The target was Co-chaperone DjlA N-terminal domain-containing protein, from Bacillota.

Target sequence: MFLSQLSEKEKNAFISLSVHVSNSNGIFAEEEKVMIQEYCKEMGIPFFDANNAISMDEVVDVFKASELQIKKIVLLETLGLVYSDGEFDSGEKSFINDYAKKIGLTDADVEKTTVAIKEYLDALKKVTEVIA

Starting nanobody, numbered sequentially: QVQLVESGGGLVQAGDSLTLSCAASGRTFSRYAMGWFRQHPGKEREFVASISWDGDSTYYADSVKGRFTISRDDVKNMVYLQMNSLKPEDTAVYYCAARRVLRGFGFLRRLQYWGQGTQVTVSS

In silico complex, binder last:
């Protein structure tokens, strides 16, 4: 949604983060490729190889130094990625909570973002139901 | 929403074969990649096998490669795990999973669904 606002270094770190989040409870290799392709399209990156993902320590170093709005954009996009039909996988949610803490976001930031994602998707469901 | 129900678990002897089944209900099963995961007592779930939405690609954990085979039947909305040459180390709760990446309104979404699991016990 807002990933075009990231710098080139931040874009690389974001895709790496999404790979690490996806790997936290196993990987479907073809679906990982689709995810990477869609993020590259949104961010204007021609290609990203999952095997070249930077480490989580490096991801943390990048986003710890980022502006607060960028930290919040990345949190939103990452939580939105793993939200499935009213719930988060407990392993992925725990992974994202640890990441958010390491980069200086609060539990309140995570909770506010979680609530906003749920409300946004509920509203989209209602809009879709109008034309069903 | 996709609902997944595993079956075919049970108690078997080392060296035996067993076929797990996963019945999927819901729309657009054929658009989902499917997989099997397992959870040993006191451990996190681990990847076992997956098959792409179109059936063209399969992937296996090293510990099961050559012994296990994943397949799908999109007409019956079924996913299978054929388990041969079973070992006591294969004892676990086996979970079926479905995953799809799609662009919603705004951000990218990864839809993921899990079954409730089926117990496989391999005695020595």
């Amino acid at each position: 949604m807002f990933l075009s606002q990231l710098s080139e270094k931040e874009k690389n770190a974001f895709i790496s983060l999404s790979v690490h989040v996806s790997n936290s409870n196993g990987i479907f290799a073809e679906e990982e490729k689709v995810m990477i392709q869609e993020y590259c399209k949104e961010m204007g990156i021609p290609f990203f190889d999952a095997n070249n993902a930077i480490s989580m320590d490096e991801v943390v170093d990048v986003f710890k130094a980022s502006e607060l709005q960028i930290k919040k954009i990345v949190l939103l996009e990452t939580l939105g990625l793993v939200y499935s039909d009213g719930e988060f996988d407990s392993g992925e949610k725990s992974f994202i909570n640890d990441y958010a803490k390491k980069i200086g976001l609060t539990d309140a930031d995570v909770e506010k973002t979680t609530v906003a994602i749920k409300e946004y998707l509920d509203a989209l469901k209602k809009v879709t139901e109008v034309i069903a | 929403q996709v609902q997944l129900v595993e079956s075919g678990g049970g108690l078997v002897q080392a060296g035996d074969s067993l076929t797990l089944s996963c019945a999927a209900s819901g729309r657009t099963f054929s658009r989902y990649a499917m997989g099997w995961f397992r959870q040993h007592p006191g451990k996190e779930r681990e990847f076992v096998a997956s098959i792409s939405w179109d059936g063209d690609s399969t992937y296996y954990a090293d510990s099961v490669k050559g012994r296990f085979t994943i397949s799908r039947d999109d007409v019956k909305n079924m996913v299978y795990l054929q388990m041969n040459s079973l070992k006591p180390e294969d004892t676990a709760v086996y979970y079926c999973a479905a995953r799809r990446v799609l662009r919603g309104f705004g951000f990218l979404r990864r839809l993921q669904y899990w079954g409730q699991g089926t117990q496989v016990t391999v005695s020595s």

Every structure and binding change here came from computation, not observation.

## Step 1

We began with F107G/Y113D, which was predicted to be severely damaging and gave no reliable complex. In the binder's CDR3, F107 had rested against target M1, G80, Y120 and L121, and Y113 had hydrogen-bonded to target D85. Glycine removed a large hydrophobic ring, while aspartate plausibly put one negative charge beside another.

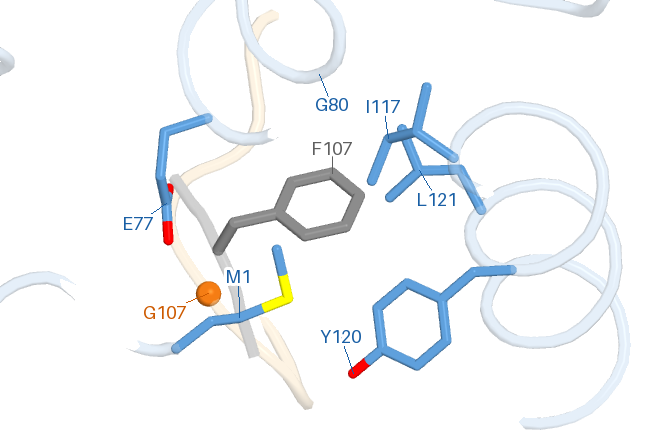
F107G near target M1, G80, Y120 and L121, with the old side chain gray, the new one orange and target residues blue. In every panel, a dashed line is a polar contact in that particular model; the description keeps to bonds found in a majority of the models.

## Step 2

S50Q/Y59F, in CDR2, ranked lower. Glutamine kept serine's contact with target F28 and added a hydrogen bond to the backbone of target A29. But phenylalanine lacked the hydroxyl that had bonded to target E30, and binder R103 lost its bond to the target's E38 backbone. Those losses may have outweighed the gain.

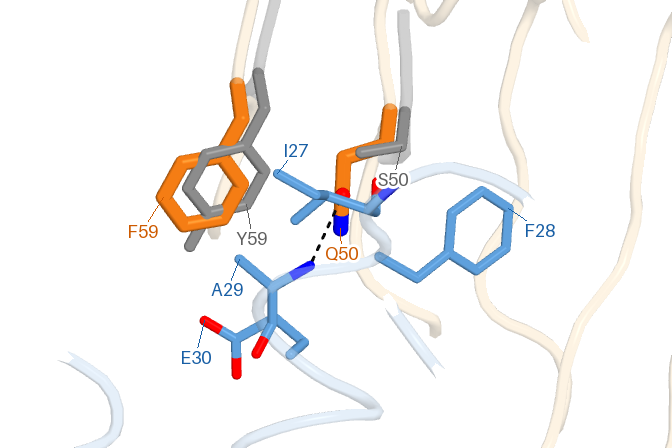
S50Q/Y59F beside target F28, A29 and E30.

## Step 3

Back in CDR3, V101I/R109I was predicted to diminish binding. V101 had nestled against the target's helical E31, V34 and M35, and R109 against its L121. Isoleucine might have crowded the first site or fallen short at the second, but the placement was too uncertain to tell.

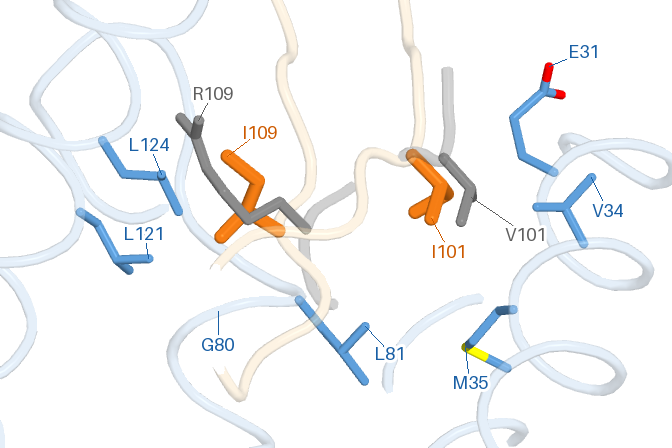
V101I/R109I with target E31, V34, M35 and L121.

## Step 4

S57D/Y113F also ranked below the parent sequence. In CDR2, S57 had only grazed target E30; aspartate brought a like charge close, and binder Y59 lost its hydrogen bond there. Phenylalanine, meanwhile, could not hydrogen-bond to target D85. Both edits seemed poorly suited to their acidic neighbours.

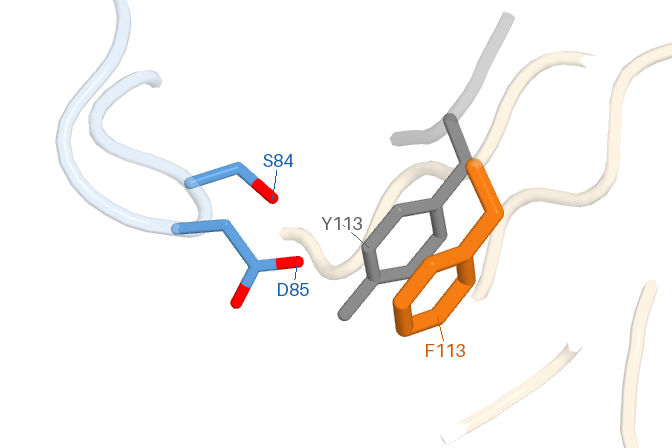
Y113F beside target S84 and D85.

## Step 5

G35T/L111R was predicted to be damaging, with no dependable binding arrangement. The binder's G35, in CDR1, had just brushed target F28, and its L111, in CDR3, target S84. Such faint contacts did not explain the result.

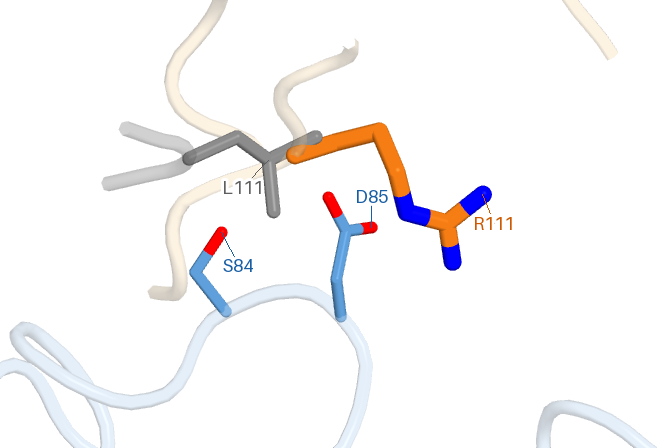
L111R near target S84 and D85.

## Step 6

Y59I/R110M was predicted to boost binding and became the parent sequence. Isoleucine gave up the hydrogen bond to target E30 but lay against target I27 and A29. Methionine surrendered a salt bridge to target E92, kept the contacts with target L81, including a backbone hydrogen bond, and reached target S22 and M35.

The binder's framework residues F37 and F47 and its CDR3 residue Q112 also gained contacts with the target's N25–G26 loop segment. So nonpolar side chains apparently suited these surroundings well enough to repay the lost polar bonds, though neither edit could be credited alone.

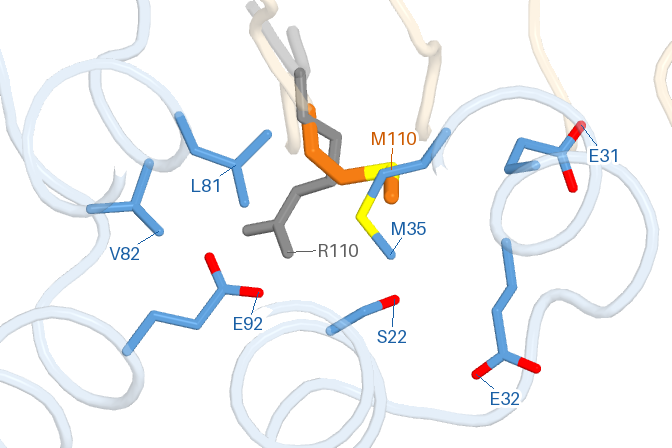
R110M among target S22, M35, L81 and E92.

## Step 7

F107T/R109K ranked far lower, and its position on the target was unresolved. Binder F107 had by now been surrounded by target M1, L76, E77, G80, I117 and Y120, whereas R109 only skimmed the surface. Threonine was probably too small to fill that space, although lysine could have contributed.

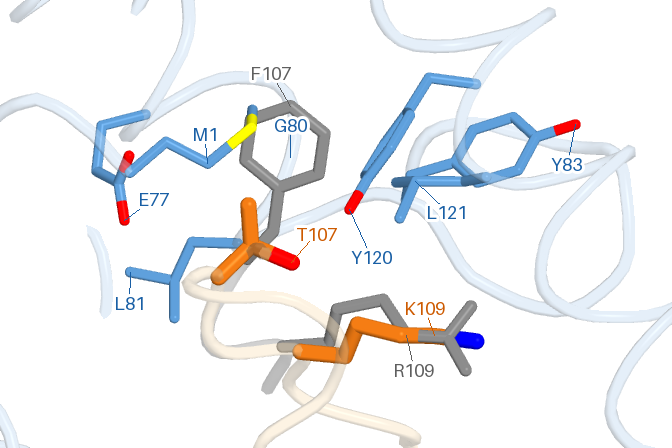
F107T/R109K with target M1, E77, G80, Y120 and L121.

## Step 8

For S50H/L108A, the prediction was a steep loss of binding, without a trustworthy structure. Binder S50 had hydrogen-bonded to the target's I27 backbone, where histidine may have been too bulky. In CDR3, L108 had covered target M35, E38, Y39 and L81, a broad patch for alanine's lone methyl group.

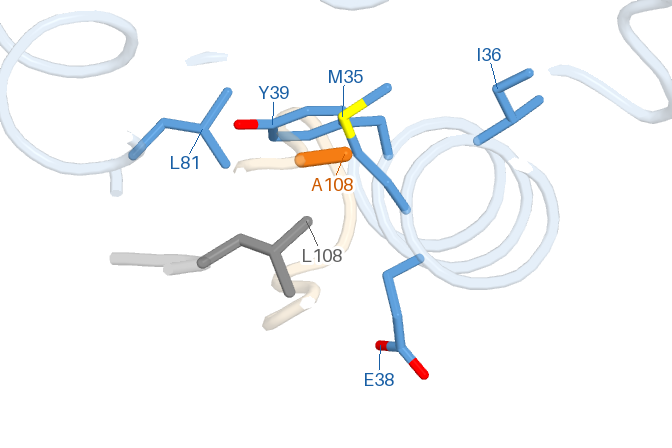
L108A, laid onto the earlier design's pose, with target M35, E38, Y39 and L81.

## Step 9

V101N/M110H was predicted to be highly damaging, and again no convincing complex emerged. Both original binder residues had touched target M35, with V101 also meeting target V34 and M110 target L81. Polar replacements would be expected to sit poorly against those greasy side chains.

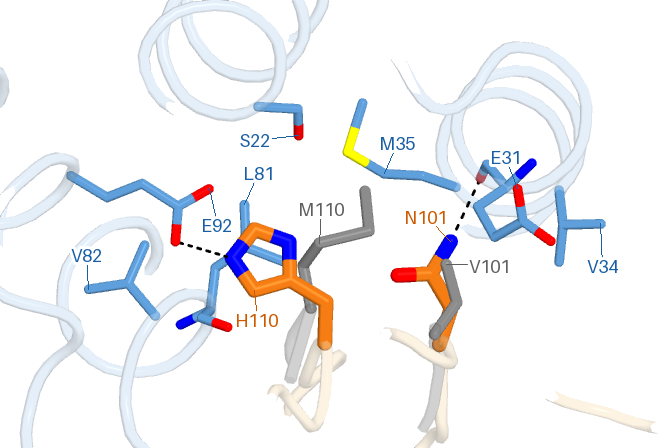
V101N/M110H near target V34, M35 and L81.

## Step 10

Next came F107Y/R109Y, which ranked much lower and could not be placed reliably. Tyrosine kept the ring at binder position 107, but its hydroxyl may have lacked room or a partner near target L76 and G80. The rigid ring replacing flexible R109 was an equally possible cause.

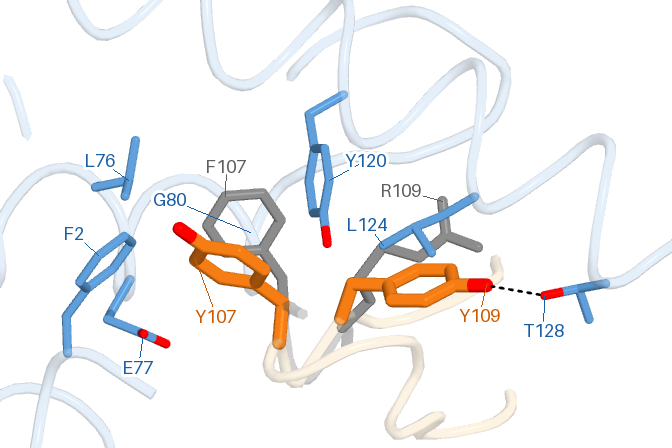
F107Y/R109Y with target L76, E77, G80 and Y120.

## Step 11

F105G/Y113R was predicted to be advantageous and was carried forward. In CDR3, glycine lost phenylalanine's contact with target L124 but preserved the backbone hydrogen bond to target Y120, so that ring appeared dispensable. Arginine turned the hydrogen bond with target D85 into a salt bridge, a plausible source of the gain. Binder R99 also bonded to the target's N25 backbone.

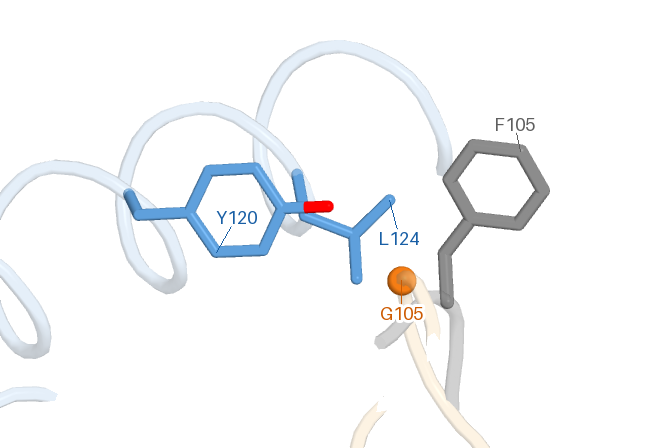
F105G beside target Y120 and L124.

## Step 12

I59V/G104D ranked higher and gave us a new parent sequence. The shorter valine retained target I27 while letting go of target A29. In CDR3, glycine had scarcely reached target L124, and aspartate now leaned against it. Acid against leucine was no obvious match, so the contacts explained little of the improvement.

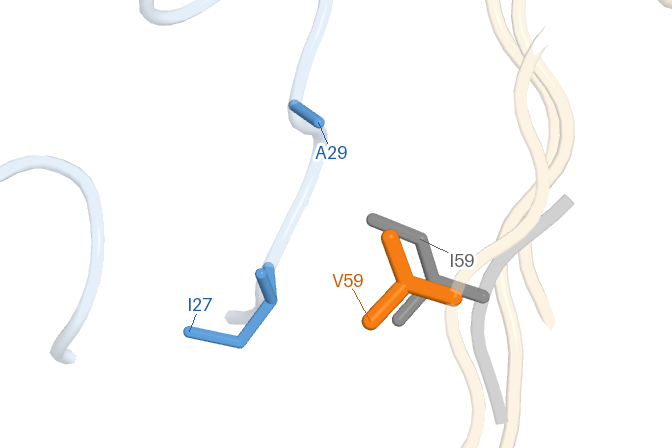
I59V beside target I27 and A29.

## Step 13

S57G/D104L was predicted to diminish binding sharply. Glycine lost serine's faint contact with target A29 and E30, while leucine touched target L121 as well as L124. That looked like a good hydrophobic match, but binder V101 left target M35 and binder Q112 lost its bond to target N25. Perhaps CDR3 had shifted unfavorably, despite new contacts elsewhere.

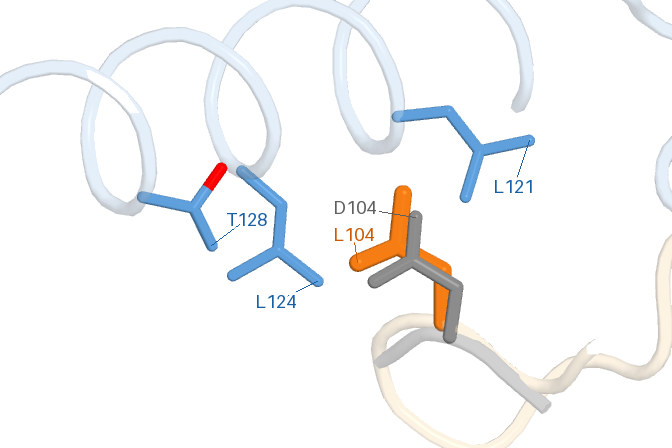
D104L with target L121, L124 and T128.

## Step 14

R103K/R109Y fell far down the ranking. In CDR3, R103 had formed salt bridges with target E38 and E42, which lysine hardly reached despite its matching charge. Tyrosine met target L81 but lost R109's contact with target L121 and its hydrogen bond to the target's Y83 backbone. Arginine's length and branched polar tip may have mattered at both sites.

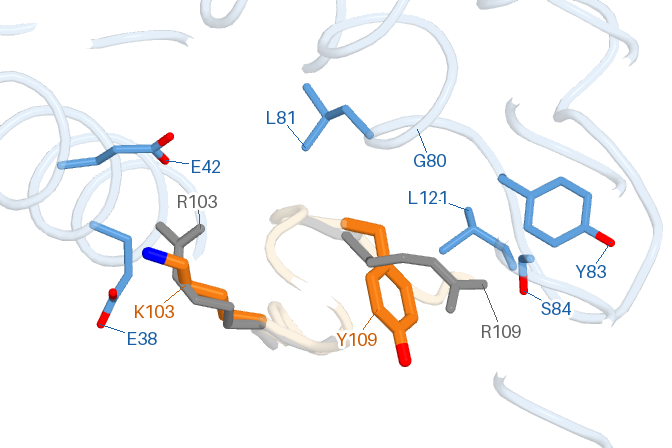
R103K/R109Y with target E38, E42, L81, Y83 and L121.

## Step 15

With D104S/G105P, predicted binding diminished. Serine made no lasting contact, although proline took over touching target L124 and kept the backbone bond to target Y120. Binder F107 lost target M1 and I117, suggesting that a stiffer loop might have reseated the ring.

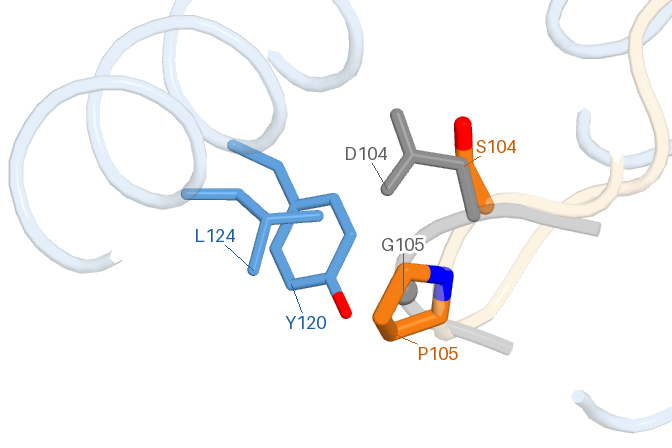
D104S/G105P near target Y120 and L124.

## Step 16

G35L/R109N ranked well below the parent sequence, by a large margin. Leucine pressed against target F28, and asparagine bonded to the backbone of target G80 and Y83 while losing target L121. Binder F37, F47 and S50 each lost a contact with the target's N25–I27 stretch, so the added bulk may have displaced that loop.

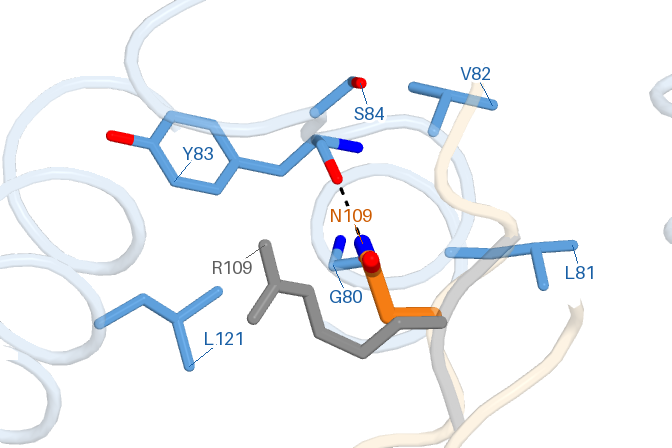
R109N with target G80, Y83 and L121.

## Step 17

G105L/G106D was predicted to be damaging. Leucine reached target L124 but lost the backbone hydrogen bond to target Y120. Aspartate lost G106's backbone bond to target M1 and came near the acidic target residues E42 and E77. Backbone pairing seemed worth more in this part of CDR3 than extra side-chain contact.

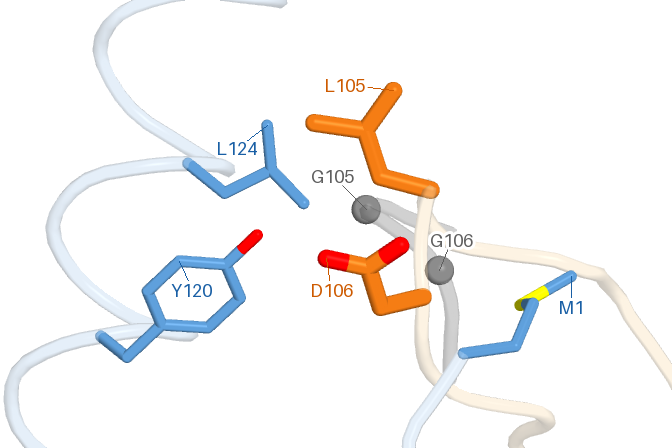
G105L/G106D with target M1, Y120 and L124.

## Step 18

G106A/L108I was predicted to be tolerated, ranking about level, and the parent sequence stayed. Alanine exchanged the backbone bond to target M1 for one to target Y120, which binder G105 relinquished. Isoleucine kept leucine's contacts with target M35, E38 and Y39 and added target L81. These conservative edits apparently traded contacts evenly.

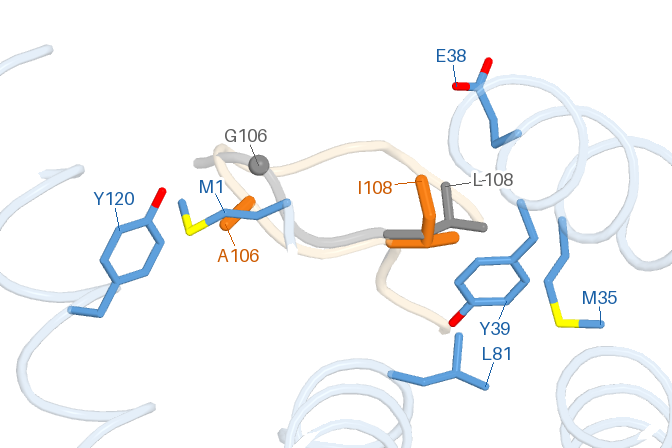
G106A/L108I among target M1, M35, Y39, L81 and Y120.

## The design and its target

The best design came from step 12 and carried Y59V/G104D/F105G/R110M/Y113R. It ranked far above the start, with a confidently predicted interface.

Final sequence: QVQLVESGGGLVQAGDSLTLSCAASGRTFSRYAMGWFRQHPGKEREFVASISWDGDSTVYADSVKGRFTISRDDVKNMVYLQMNSLKPEDTAVYYCAARRVLRDGGFLRMLQRWGQGTQVTVSS

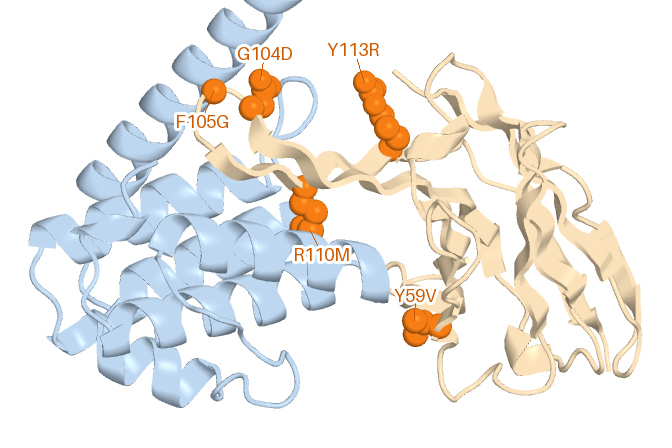
The whole final complex, with the target pale blue, the binder pale orange and side chains that differ from the start as orange spheres.

So what did this target want? With edits always paired, the lessons for individual positions remained inferences. The predictions favored a hydrophobic CDR3 core against the target's helices: valine at binder position 101, phenylalanine at 107, leucine or isoleucine at 108 and methionine at 110. Around that core, they favored arginine at 103 for target E38 and E42, at 113 for target D85, and at 109, where every replacement belonged to a lower-ranked design.

They also favored aspartate at binder position 104, glycine at 105 and glycine or alanine at 106, with backbone bonding to target Y120. The target's N25–F28 loop was best met by the binder's F37, F47 and R99, with small residues at 35 and 50 and an aliphatic one at 59.

What the predictions argued against was shrinking the hydrophobic core or making it polar, crowding that target loop, and placing acids beside target E30, E42, E77 or D85.